Designing a minibinder against lactoylglutathione lyase

The target is a bacterial lactoylglutathione lyase: MARRRTPGRPAPGRRGTKAPCRPQGSIAHRPRQDDEDPMEYLHTMVRVTDLDASLDFYCNKLGMTEIRRRDSENGRFTLVFLAADEDADTARTTQAPLLELTHNWDPEPYTGGRNFGHLAFRVDDIYATCQKLMDGGVTINRPPRDGYMAFVRSPDGISIELLQKDGAQEPREPWASMANTGSW

The starting minibinder is: LVKVTEVSKMEFEDLEELKRFVRKAAREYFEAGNLEQAGDILFNAIRQYAKKVGLPESTLERVASIAMFLEEGDPEAIEEALEVIREARDAQ

All structures and binding outcomes here are computed predictions, and none has been tested by experiment.

Trial 1. Does predicted binding rise after the binder mutation Ser65His?

Result: Yes, it rises, and this design becomes the baseline. Ser65, on binder helix 4, has no lasting contact with the target. Histidine rests against target Met149 and hydrogen-bonds to target Glu161. The gain probably comes from a ring that reaches farther than serine and can serve both a nonpolar neighbour and an acidic one.

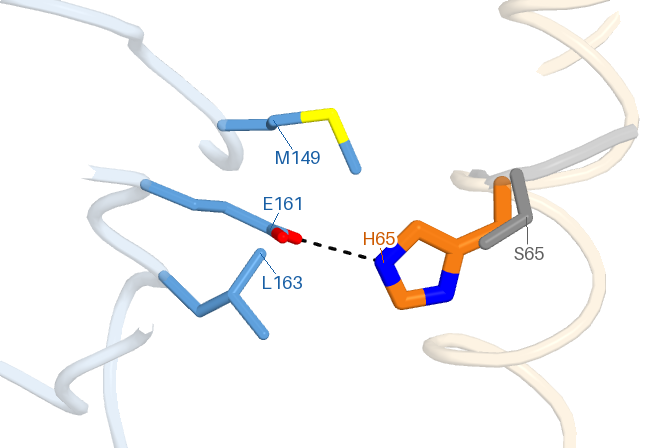
Ser65His, with the old side chain in gray, the new one in orange, and target Met149, Glu161 and Leu163 in blue. Throughout, dashed lines are the polar contacts of just the one model drawn; the text counts only contacts that most of the models share.

Trial 2. True or false: Glu36Leu is predicted to weaken binding?

Result: True, it becomes far weaker in the model, so Glu36 stays. This helix 3 glutamate forms a salt bridge with target Arg145 and hydrogen-bonds to the side chain and backbone of target Asn180. Leucine still touches Arg145 but can make none of those polar bonds. Binder Asp40 also loses its salt bridge to target Arg142, and binder Thr5 its contact with target Pro171, suggesting that Glu36 helps seat the wider interface.

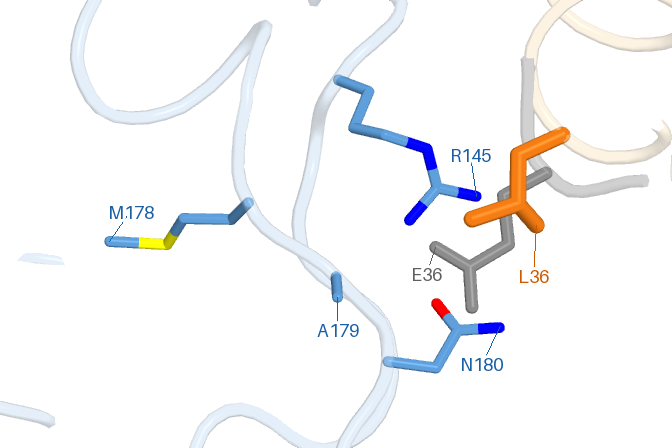
Glu36Leu beside target Arg145, Met178, Ala179 and Asn180.

Trial 3. Evaluate Arg62Glu: better binder, worse binder, or equivalent?

Result: A better binder by prediction, and the mutation joins Ser65His in the baseline. Neither arginine nor glutamate at this helix 4 position is in steady touch with the target, so the contacts do not explain the gain. The charge reversal might suit an arginine-rich target surface from a distance, but that is conjecture.

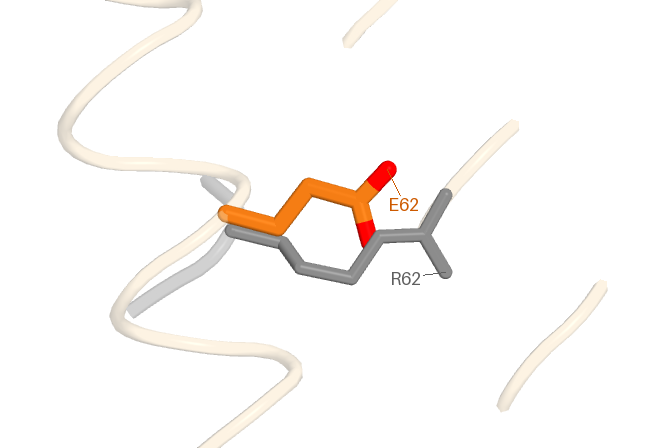
Arg62Glu, with no target residue close enough to be drawn.

Trial 4. Does predicted binding rise after Arg47Lys?

Result: No, it falls, and the baseline is unchanged. Arg47, on binder helix 3, lies against target Ala168, hydrogen-bonds to its backbone and forms a salt bridge with target Glu170. Lysine only grazes the target loop from Ala168 to Pro171, and binder Leu60 loses contact with target Gly167. Positive charge alone appears insufficient to hold this loop.

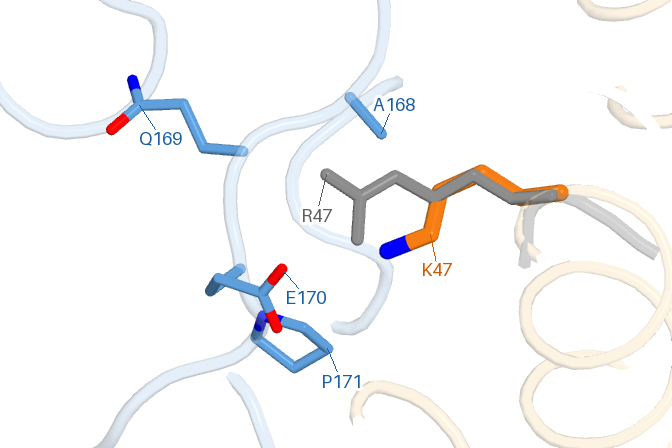
Arg47Lys beside target Ala168, Gln169, Glu170 and Pro171.

Trial 5. True or false: His65Glu is predicted to weaken binding?

Result: True, modelled binding weakens, and His65 is kept. Glutamate gives up the contact with target Met149 and the hydrogen bond to target Glu161. It pairs instead with target Arg9, as does binder Glu62. Binder Met68 gains contact with target Arg142, while binder Leu60 leaves target Gly167. The new interactions apparently fail to repay the losses, and an acid is probably a poor neighbour for Glu161.

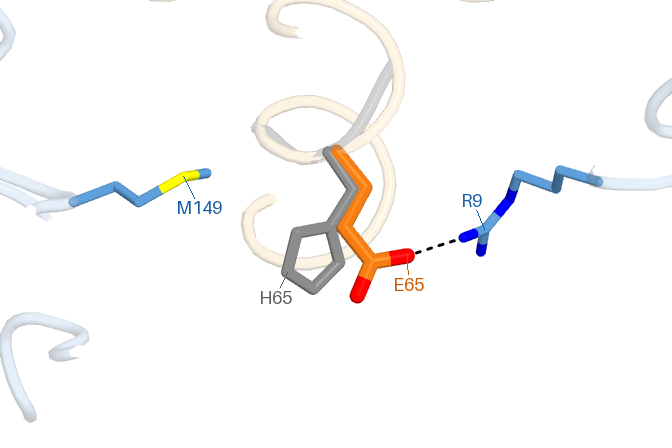
His65Glu with target Arg9 and Met149, the old binder laid onto the new pose.

Trial 6. Evaluate Arg47His: better binder, worse binder, or equivalent?

Result: A better binder in the model, so His47 enters the baseline alongside Glu62 and His65. Histidine keeps the contact and backbone hydrogen bond with target Ala168, though the salt bridge to target Glu170 goes, as does the contact of binder Leu60 with target Gly167. Nearby, binder Asn44 now touches target Asp146 and hydrogen-bonds to its backbone. Taken with the lysine result, this suggests that holding Ala168 matters more than charge, and that a ring may let helix 3 settle more favorably.

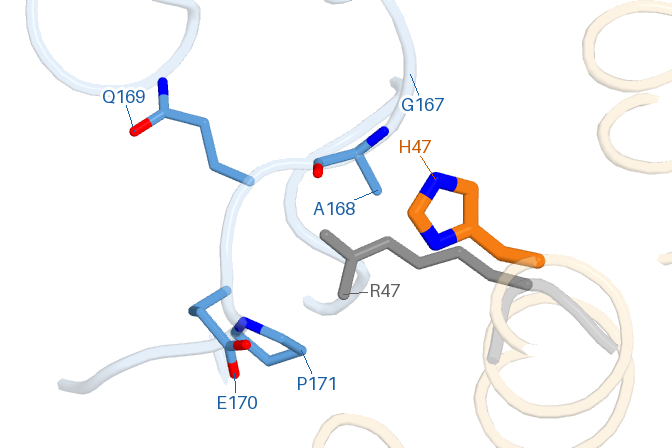
Arg47His beside the target stretch from Gly167 to Pro171.

Trial 7. Does predicted binding rise after Asn44Tyr?

Result: No, it stays about level, and the baseline keeps Asn44. Tyrosine at this helix 3 position still touches target Asp146 but loses the hydrogen bond to its backbone. In exchange it reaches target Ala168 and Pro171 and bonds to the backbone of target Gln169. The gains and the loss may roughly cancel.

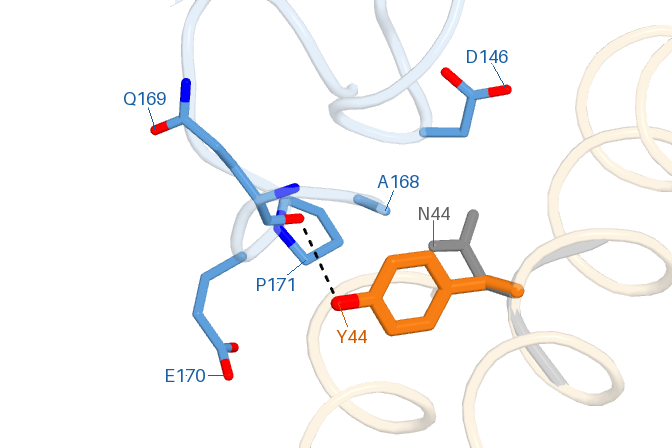
Asn44Tyr with target Asp146 and Ala168 through Pro171, the old binder overlaid on the new pose.

Trial 8. True or false: Lys9Ser is predicted to weaken binding?

Result: False, computed binding barely shifts, and the mutation is not carried forward. Lys9, on binder helix 1, only brushes target Glu170, and serine makes no persistent contact. There seems to be little for the shorter side chain to lose.

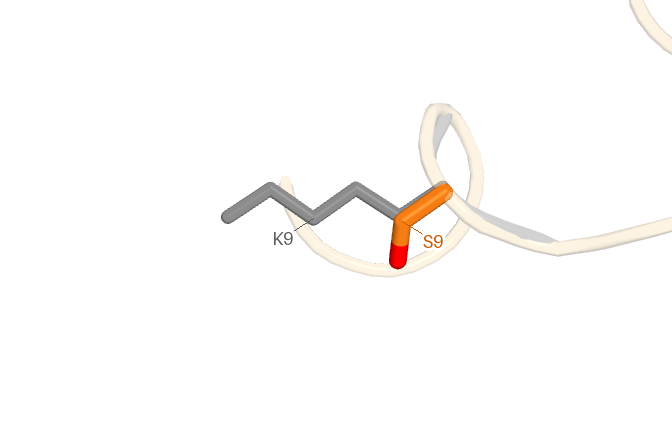
Lys9Ser, with the old binder laid onto the new pose and no target residue near enough to draw.

Trial 9. Evaluate Asn44Leu: better binder, worse binder, or equivalent?

Result: Equivalent by prediction, so the baseline stands. Leucine sits against target Asp146 and Pro171, but its side chain cannot make asparagine's hydrogen bond. Binder Val4 and Thr5 also lose touch with Pro171, so the new nonpolar contact may simply replace existing ones.

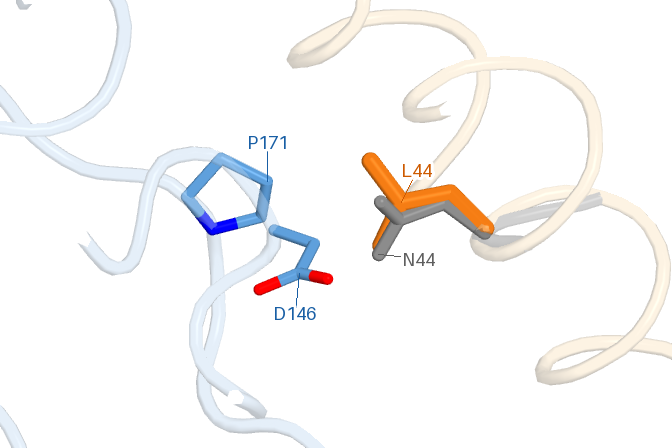
Asn44Leu with target Asp146 and Pro171, the old binder overlaid on the new pose.

Trial 10. Does predicted binding rise after Asn44Met?

Result: No, it stays flat, and Asn44 remains. Methionine also meets target Asp146 and Pro171 without the backbone hydrogen bond, this time leaving the helix 1 contacts intact. With tyrosine, leucine and methionine all matching asparagine, position 44 looks tolerant, and its hydrogen bond replaceable.

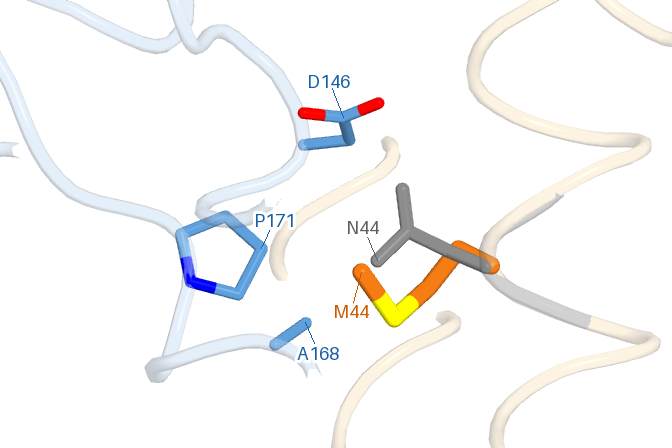
Asn44Met with target Asp146, Ala168 and Pro171, the old binder laid onto the new pose.

Trial 11. True or false: Glu57Asp is predicted to weaken binding?

Result: False, modelled binding hardly moves, and the baseline keeps Glu57. On binder helix 4, this glutamate forms a salt bridge with target Arg122 and hydrogen-bonds to the backbone of target Asp166, while lying near that residue's negative charge. The shorter aspartate loses the favorable interactions and retains the like-charge approach. The contacts do not explain why this costs so little.

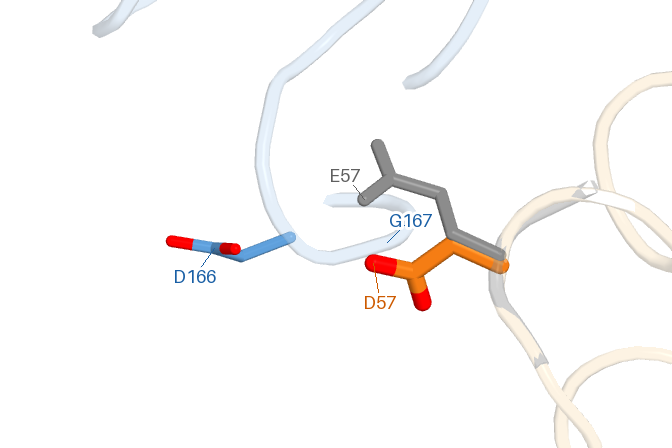
Glu57Asp with target Asp166 and Gly167, the old binder overlaid on the new pose.

Trial 12. Evaluate His47Tyr: better binder, worse binder, or equivalent?

Result: Equivalent in the model, and His47 stays. Tyrosine preserves the contact and backbone hydrogen bond with target Ala168 and also leans on target Gly167. This fits the idea that the loop suits a ring able to hydrogen-bond to its backbone, with no evident reward for extra bulk.

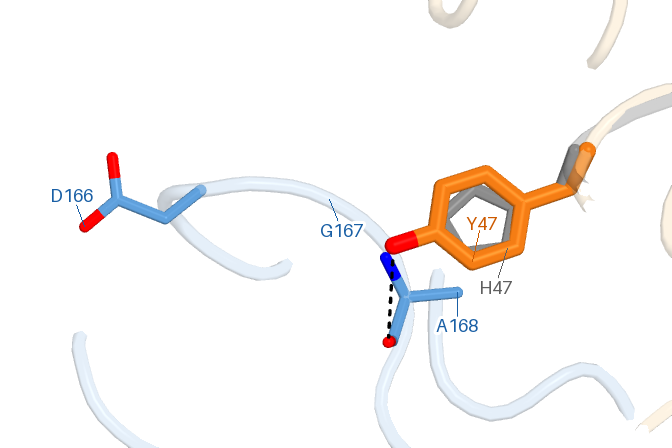
His47Tyr beside target Asp166, Gly167 and Ala168.

Trial 13. Does predicted binding rise after Glu61Ile?

Result: No, it is about the same, and Glu61 is retained. This helix 4 residue has a salt bridge to target Arg122, a hydrogen bond from its own backbone to target Tyr148, and contact with target Leu163. Isoleucine keeps only the last. A better nonpolar match to Leu163 may offset the lost polar bonds, or those bonds may contribute little.

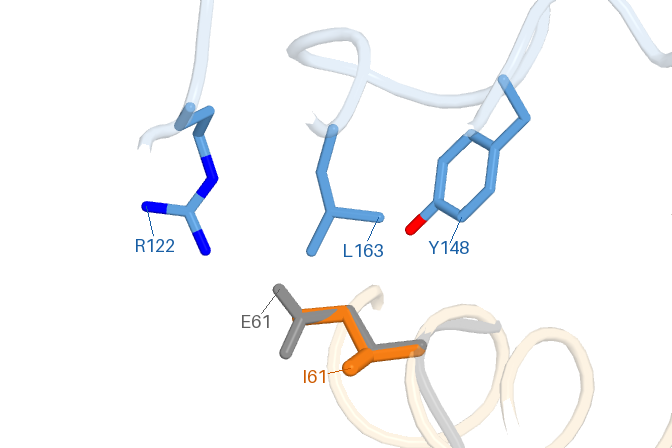
Glu61Ile with target Arg122, Tyr148 and Leu163, the old binder laid onto the new pose.

Trial 14. True or false: Met68Ile is predicted to weaken binding?

Result: False, expected binding changes little, and the baseline holds. Met68, on binder helix 4, nestles against target Met149 and Phe151. Isoleucine keeps Met149 and trades Phe151 for target Arg142 and Trp184. This largely nonpolar patch seems to accept either hydrophobic shape.

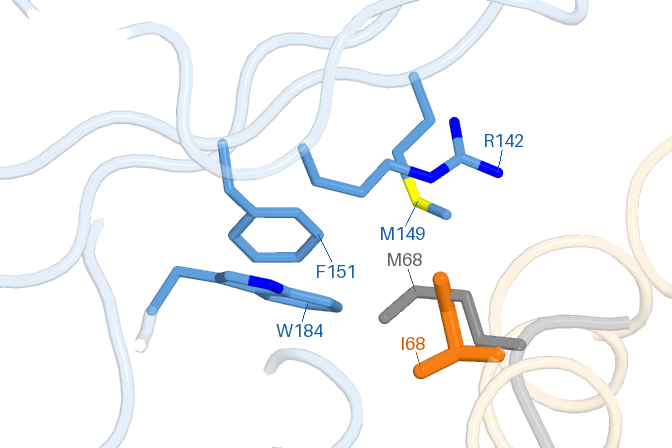
Met68Ile among target Arg142, Met149, Phe151 and Trp184.

Trial 15. Evaluate Lys9Gln: better binder, worse binder, or equivalent?

Result: Equivalent by prediction, so Lys9 stays. Glutamine hydrogen-bonds to target Glu170, which lysine only skims. A bond at the edge of an interface competes with water and may add little, consistent with serine doing equally well here.

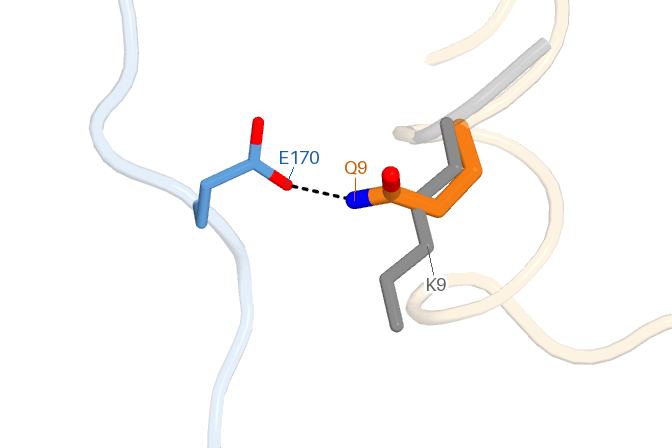
Lys9Gln beside target Glu170.

The best design overall carries Arg47His/Arg62Glu/Ser65His. It is predicted to bind far better than the start, and its interface is modelled with confidence.

Its sequence is: LVKVTEVSKMEFEDLEELKRFVRKAAREYFEAGNLEQAGDILFNAIHQYAKKVGLPESTLEEVAHIAMFLEEGDPEAIEEALEVIREARDAQ

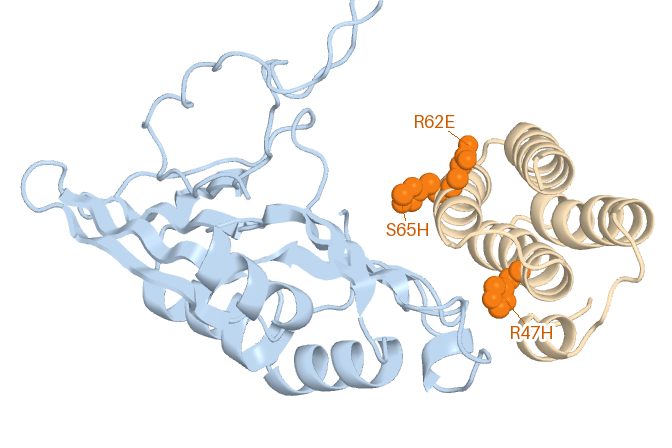
The whole final complex, with the target in pale blue, the binder in pale orange and the Arg47His/Arg62Glu/Ser65His side chains as orange spheres.

The predictions favor a binder that presents acids to target Arg142 and Arg145. Binder Glu36, which also bonds to target Asn180, has the strongest support, while binder Asp40 and Glu71 form salt bridges there but are untested. At binder position 47, the preference is for histidine or tyrosine reaching the backbone of target Ala168. At position 65 it is for histidine bonding to target Glu161, and at position 62 for glutamate over arginine, despite no steady contact in the best design.

Binder position 68 accepts methionine or isoleucine against target Met149. Further packing, not tested by mutation, comes from binder Phe43 and Ala64 around target Tyr148, and from binder helix 1 at target Pro171. Binder positions 9, 44, 57 and 61 tolerate the replacements tried without improving. The predictions argue against lysine at 47, glutamate at 65 and, most strongly, leucine in place of the glutamate at 36.